# A minibinder for Campylobacter NADPH-dependent 7-cyano-7-deazaguanine reductase

The target is NADPH-dependent 7-cyano-7-deazaguanine reductase from Campylobacter.

Target sequence: MRYGEKEIKEFDVENMEVWPNDAKNDYVIKITLPEFMCCCPRSGYPDFATIYLEYIPNKLVVELKAIKLYINTFMYRNVSHEASINEIYNTLKEKLDPKWIKVVGDFNPRGNVHTVIECRSDLVVPQ

Starting binder: QKLSPEEQRERNIQILLKKIAEYLGMDKDDFDPDDPEFEKDFQENKHKLKALKKYYPLIDFDKVESAKDLYKAVEKVIDEAVKADQ

Modelled complex:
């Protein structure tokens, strides 16, 4: 048995199935996950969103059932809009080690507020 | 393309129901409580709902006897969320 083997959501990422990227050209993979759900950490009510994942693969391509299963793990999570999308972005960036990645969470409006969270590996904070 | 508020409500209800059904081991595209085969699968798996109580304390799983009861319990939570935002 391996020390440090995780029993939390990060362990689920270790089991995320990936395939070798054998393509010689750079290309963009675009995946839409329209049934994202998590729970509001203050109220416990469900939050719904569409996740848009885009990446230029390096060595690895994520298996589509695996990304669906990973995203579904958030149905149990009490997590903010910002925290959930940042976690997904960081997790996928680390797992896939892509040349470029963008994750957008487009949340259903709540209380007349529409939140869209965009994480990009090329994002530069203006000085 | 935009969904009407009622279309969005029903979509949200179906998303939560589908995820609960997937947890129960029922890989269904739609939650259809009027289908006898769906209800049979639900009855065989509803004992697993007990484990979801800690994750969804707002859903009264103890009052769920049928797939139709689960639909109503989820509908209530979705509607309450909308009212809380008002």
């Amino acid at each position: 048995m391996r020390y440090g083997e995780k029993e939390i959501k990060e362990f689920d990422v270790e089991n995320m199935e990936v395939w070798p990227n054998d393509a010689k050209n750079d290309y963009v993979i675009k995946i839409t996950l329209p049934e994202f759900m998590c729970c509001c950490p203050r109220s416990g009510y469900p939050d719904f969103a569409t996740i848009y994942l885009e990446y230029i693969p390096n060595k690895l391509v994520v298996e589509l059932k695996a990304i669906k299963l990973y995203i579904n793990t958030f149905m149990y999570r009490n997590v903010s809009h910002e925290a959930s999308i940042n976690e997904i972005y960081n997790t996928l960036k680390e797992k896939l080690d892509p040349k470029w990645i963008k994750v957008v969470g487009d949340f259903n409006p709540r209380g007349n507020v529409h939140t869209v969270i965009e994480c990009r590996s090329d994002l530069v904070v203006p000085q | 393309q935009k969904l009407s508020p009622e279309e969005q409500r029903e979509r949200n209800i179906q998303i939560l129901l589908k995820k609960i059904a997937e947890y129960l081991g029922m890989d269904k595209d739609d939650f259809d409580p009027d289908d006898p085969e769906f209800e049979k699968d639900f009855q065989e798996n509803k004992h697993k709902l007990k484990a979801l109580k800690k994750y969804y304390p707002l859903i009264d799983f103890d009052k769920v006897e049928s797939a139709k009861d689960l639909y109503k319990a989820v509908e209530k939570v979705i509607d309450e969320a909308v009212k809380a935002d008002q």

All structures and outcomes here are computed rather than measured, with each effect judged by comparing one predicted interface with another.

## Trial 1: L16->I + K18->H

Replacing L16 with isoleucine and K18 with histidine, both in the binder's first helix, leaves predicted affinity about the same. I16 keeps the contact with target M37 and also reaches F48, while H18 offers target E35 a hydrogen bond in place of lysine's salt bridge. Added packing may offset the lost ion pair, or neither may matter much. The starting design remains the current lead.

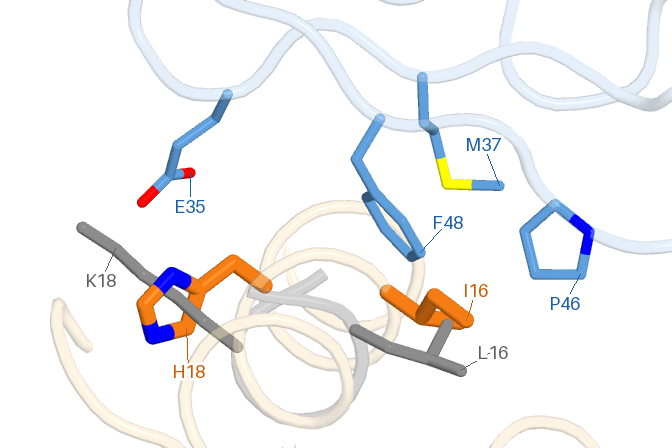
L16->I + K18->H beside target E35, M37, P46 and F48, with old side chains gray, new ones orange and target residues blue. The close-ups each come from a single predicted structure, whose polar contacts are dashed; the text goes by what most predictions agree on, which may be fewer bonds.

## Trial 2: I15->R + Y55->E + V77->T

With I15->R + Y55->E + V77->T, one replacement in each helix, the binder is far less likely to bind, by the model. In the current lead, I15 lies against target E35 and F48, Y55 against target Y76, and V77 against target Y45. The variant cannot be placed reliably, so its contacts are unknown. Charged and polar groups probably suit these packing sites poorly, though their effects cannot be separated.

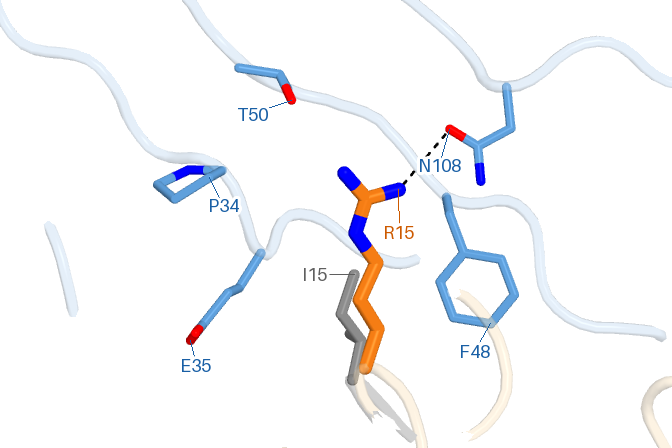
I15->R with target P34, E35, F48, T50 and N108.

## Trial 3: N12->L + E80->W

The pair N12->L + E80->W brings a large predicted loss. In the first helix, L12 still touches target F48 but cannot form asparagine's hydrogen bond to target N108, which binder Q8 takes up instead. In the third, W80 rests on target Y45 as glutamate does, while binder D85 loses its salt bridge to target R110. Either the disturbed polar contacts or the hydrophobic bulk at position 80 could be responsible.

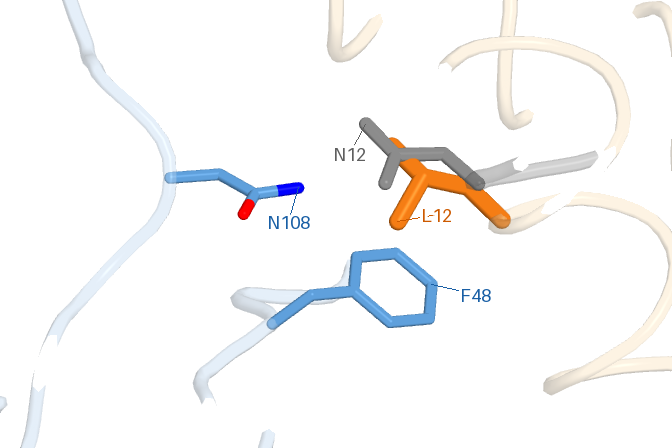
N12->L beside target F48 and N108.

## Trial 4: E22->M + A81->E

Computed binding holds roughly steady after E22->M + A81->E. First-helix position 22 trades its hydrogen bond to target N72 for packing against I8 and N72. Third-helix E81 stays against target Y45 and adds a salt bridge to R110. An extra ion pair need not help, perhaps because both charges must shed water to form it. Neither replacement is kept.

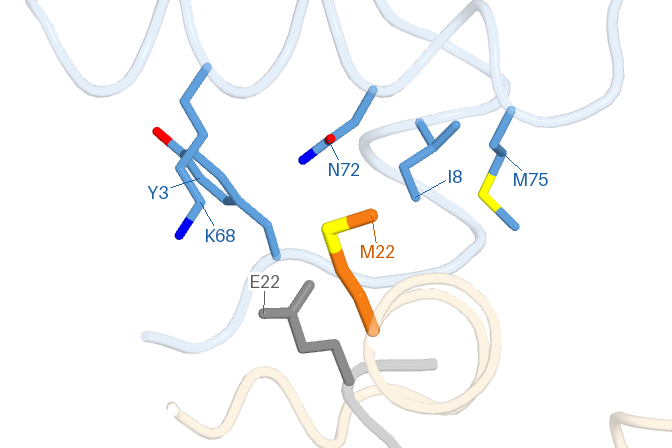
E22->M among target Y3, I8, K68, N72 and M75.

## Trial 5: F38->L + H47->D

The second-helix replacements F38->L + H47->D make no appreciable difference to predicted affinity. Neither position has a persistent contact with the target, before or after, which probably explains the tolerance. Binder V77 newly touches target P46, but the current lead stands.

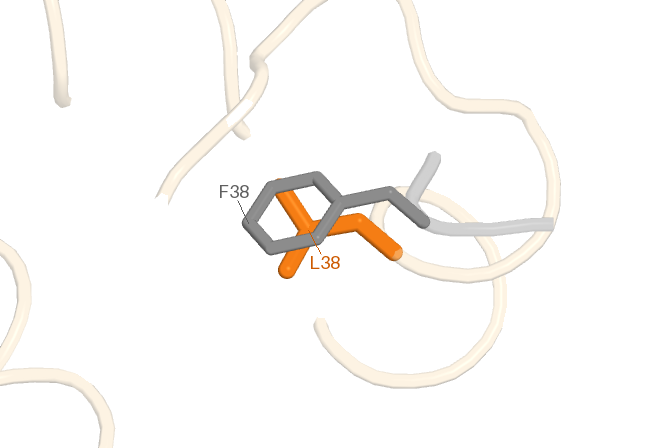
F38->L, with no target residue near enough to draw.

## Trial 6: E80->I

On its own, E80->I is predicted to destabilize the complex. Both side chains lie against target Y45, so the contacts do not explain the loss. Isoleucine's branching near the backbone may suit the third helix less well, or this site may prefer a polar, acidic group.

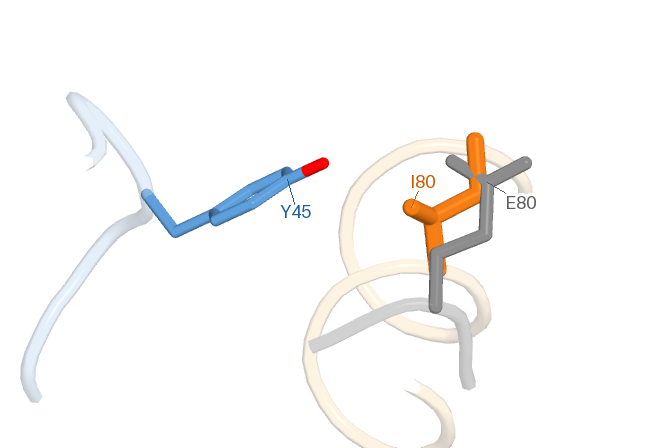
E80->I beside target Y45.

## Trial 7: N12->R + Y23->M + I78->L

Predicted affinity decreases with N12->R + Y23->M + I78->L. R12 retains contact with target F48 but loses the hydrogen bond to N108. Further along the first helix, position 23 shifts from target Y76 to E5 and M75, while third-helix L78 touches target P46 as well as F48. The missing bond from position 12 is a suspect shared with trial 3, although neither trial isolates it.

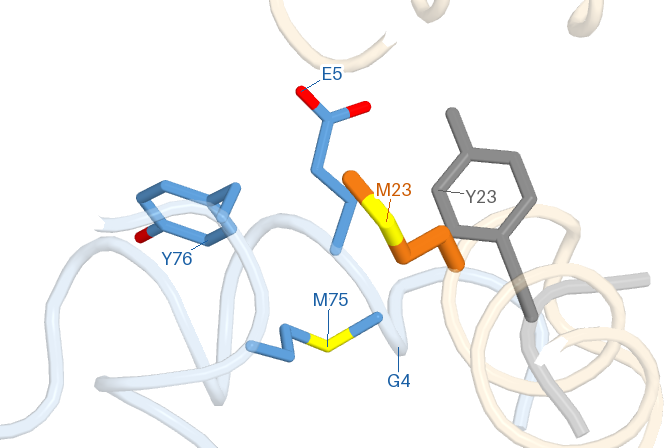
Y23->M with target G4, E5, M75 and Y76.

## Trial 8: E80->D

Shortening E80 to aspartate leaves computed binding essentially unchanged, and the current lead stays. D80 preserves both the negative charge and the contact with target Y45. Set beside the isoleucine result, this suggests that acidic character matters more here than reach.

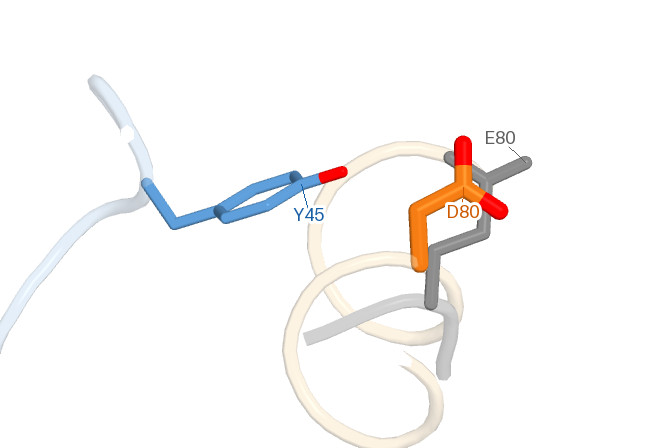
E80->D beside target Y45.

## Trial 9: L16->A + I78->R

Computed binding goes down sharply with L16->A + I78->R. A16 loses leucine's contact with target M37 and touches F48 instead, while R78 gives up isoleucine's contact with target F48 and finds no lasting partner. Removing nonpolar volume and introducing a charge could each undermine this hydrophobic patch.

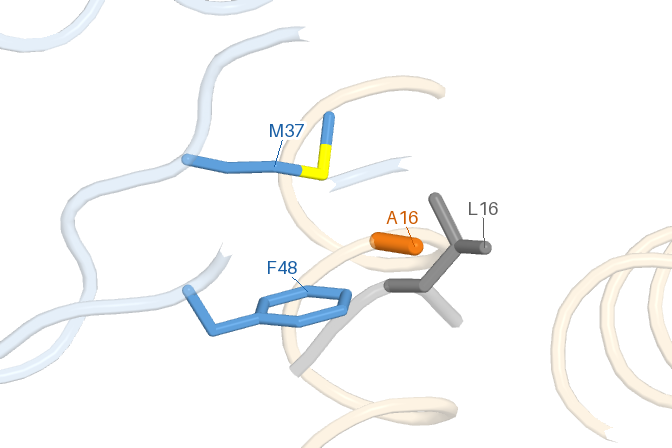
L16->A with target M37 and F48.

## Trial 10: L16->F

The single replacement L16->F is predicted to stabilize the complex. The ring keeps leucine's contact with target M37 and extends to P46. Elsewhere, binder Y55 now meets target I8, and binder V77 meets target P46. Aromatic rings pair well with methionine and proline, and phenylalanine plausibly fills this patch more fully than leucine, isoleucine or alanine. This variant becomes the current lead.

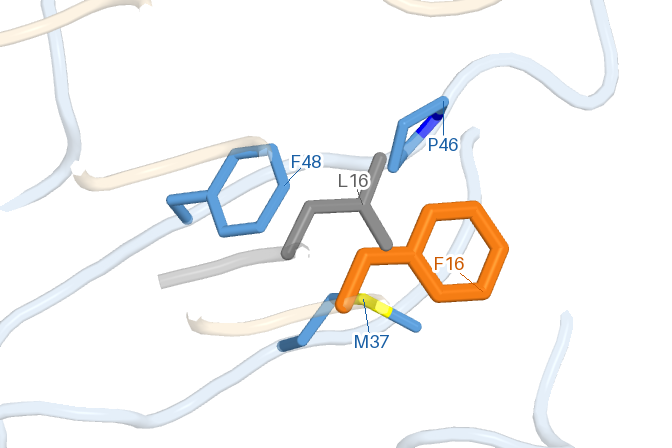
L16->F with target M37, P46 and F48.

## Trial 11: I15->V + K18->R + L58->G

Combining I15->V + K18->R + L58->G gives a predicted loss. V15 still touches target E35 and F48, and R18 preserves the salt bridge to target E35. In a binder loop, however, G58 loses leucine's contacts with target G44 and Y45. Binder Y55 also leaves target I8, while binder E22 gains a salt bridge to target K68. A bare, more flexible loop is a likely cause, though the smaller valine may contribute.

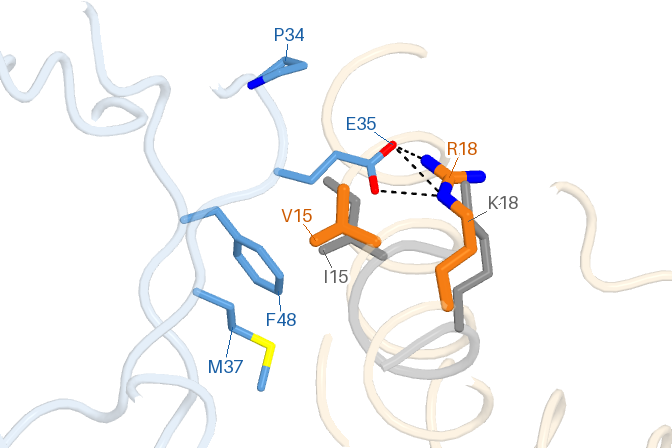
I15->V + K18->R with target P34, E35, M37 and F48.

## Trial 12: E80->D

Made in the design carrying F16, E80->D again has little effect on predicted affinity. Either acid rests against target Y45, supporting the view that the two are interchangeable here. The current lead keeps E80.

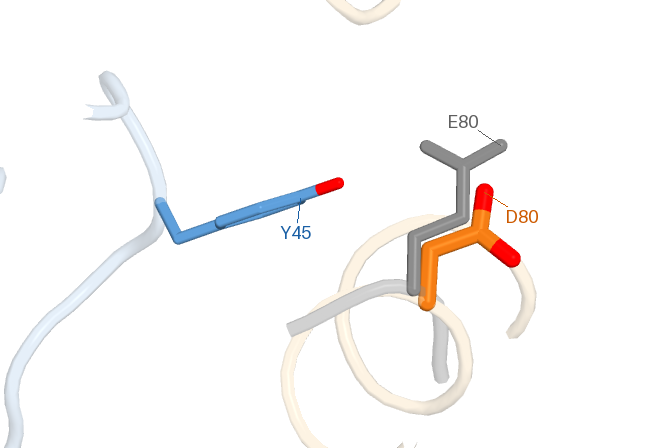
E80->D next to target Y45.

## Trial 13: E22->L + Y23->L + E80->D

Predicted affinity increases with E22->L + Y23->L + E80->D. Position 22 exchanges its hydrogen bond to target N72 for contact with Y3 and a hydrogen bond between its own backbone and that of target E5. Position 23, which touches target I8 in the F16 design, moves to M75 and Y76. D80 stays against target Y45, while binder Y55 and Y56 lose their packing with target I8 and M75, respectively.

Since E80->D alone is neutral, the gain probably comes from one or both leucines fitting this tyrosine and methionine surface. All three replacements enter the current lead.

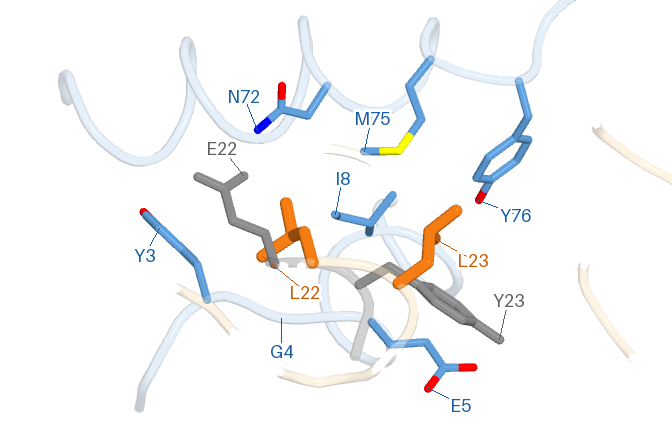
E22->L + Y23->L with target Y3, G4, E5, I8, N72, M75 and Y76.

## Trial 14: S66->T

After S66->T the binder is about as likely to bind as before, by the model. Neither side chain at this loop position engages the target consistently, so the added methyl group presumably has nothing to contribute. Serine is retained.

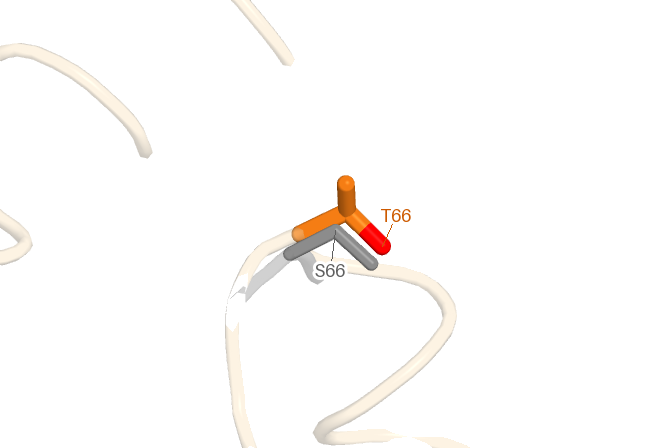
S66->T, with no target residue within drawing distance.

## Trial 15: K2->H + L23->M

K2->H + L23->M yields neither a clear predicted gain nor a loss. Position 2, in the binder's opening loop, has no stable target contact in either form. M23 keeps target M75 and exchanges Y76 for E5, suggesting that another flexible, nonpolar side chain can stand in for leucine. The current lead is unchanged.

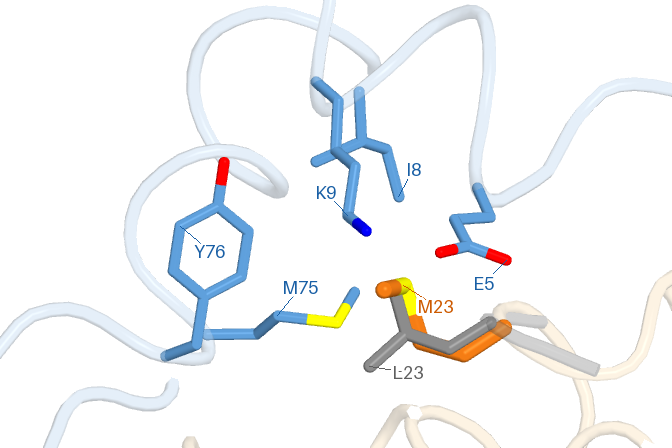
L23->M among target E5, I8, K9, M75 and Y76.

## Trial 16: I15->Q + K19->Q

The first-helix pair I15->Q + K19->Q is predicted to destabilize the complex greatly. Q15 still touches target E35 and F48 and adds hydrogen bonds to the backbone of E35 and F36. Q19 keeps lysine's bond to the target E35 backbone and its contacts with M37 and M75, but loses the bond to N72. Binder R11 also loses its bond to the target P34 backbone. The new hydrogen bonds apparently cannot repay some combination of these losses, the missing positive charge and a polar amide beside target F48.

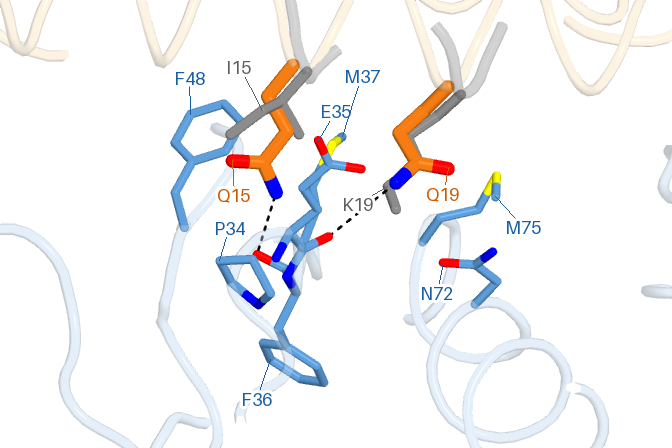
I15->Q + K19->Q with target P34, E35, F36, M37, F48, N72 and M75.

## Trial 17: A21->L + L49->V

Computed binding goes up with A21->L + L49->V, in the first and second helices. Neither position holds a contact with the target before or after, so direct interactions do not explain the result. Binder Y56 does regain its packing against target M75, which may reflect a small adjustment in how the helices sit together. Both replacements join the current lead.

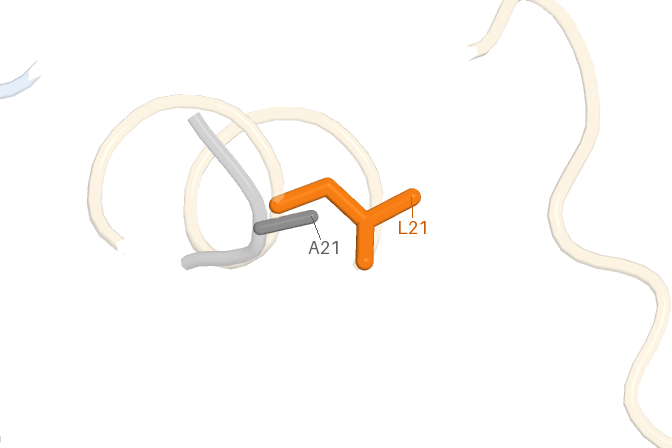
A21->L, with no target residue close enough to show.

## Trial 18: N12->A + L22->V + L23->F

N12->A + L22->V + L23->F produces a large predicted loss and is not kept. A12 touches target F48 but cannot bond to N108. V22 only grazes target Y3, G4, I8 and N72, whereas leucine rests against Y3. F23 keeps target E5 and adds a backbone hydrogen bond to it, but loses M75.

Binder Q8 and A84 gain contacts with target N108 and Y45, respectively, while target E5 loses its salt bridge to binder K54 and its hydrogen bond and packing with binder Y55. Both the missing bond at position 12 and the rearrangement around target E5 are plausible causes.

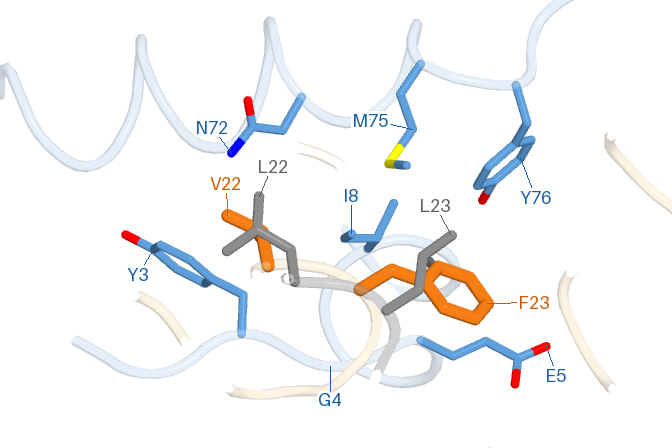
L22->V + L23->F with target Y3, G4, E5, I8, N72, M75 and Y76.

## The final design

The best design overall comes from trial 17 and carries L16->F + A21->L + E22->L + Y23->L + L49->V + E80->D. Its predicted affinity is far higher than that of the starting binder, and its interface is modelled with confidence.

Final sequence: QKLSPEEQRERNIQIFLKKILLLLGMDKDDFDPDDPEFEKDFQENKHKVKALKKYYPLIDFDKVESAKDLYKAVEKVIDDAVKADQ

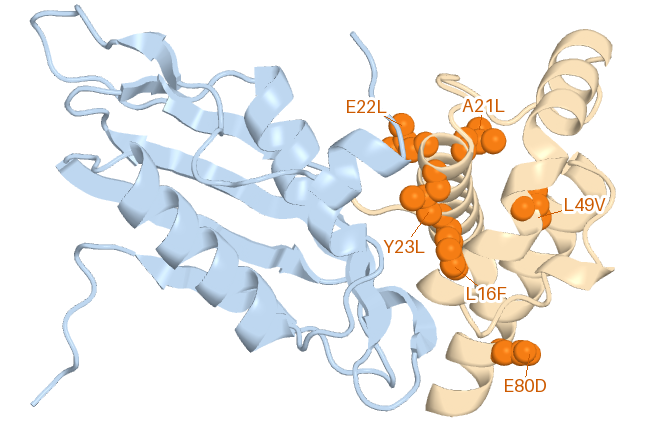
The whole final complex, with the target pale blue, the binder pale orange and side chains that differ from the start as orange spheres.

## What this target wants from a binder

The predictions favor nonpolar coverage of target M37, Y45, P46 and F48. Phenylalanine at binder position 16 has the clearest support, as the only gain traced to a single replacement. Binder I15, L58, V77 and I78 complete this surface. Beside it, the predictions favor leucine at 22 against target Y3 and leucine or methionine at 23 against target M75, with binder Y55 and Y56 covering target Y76. The binder pair L21 and V49 appears to help indirectly.

Polar contacts surround this packing. Binder N12 bonds to target N108, binder K19 to target N72 and the E35 backbone, and binder R11 to the target P34 backbone. Binder K18, D27, K54 and D85 form salt bridges with target E35, R2, E5 and R110, respectively, though none is tested alone. At position 80, either acid fares better than isoleucine.

The predictions disfavor designs that put charged or polar groups at 15 or 78, strip the side chain at 16 or 58, or replace N12 or K19. These cautions come from combined replacements, so individual blame is uncertain. In those variants, added polar contacts do not make up for what is lost.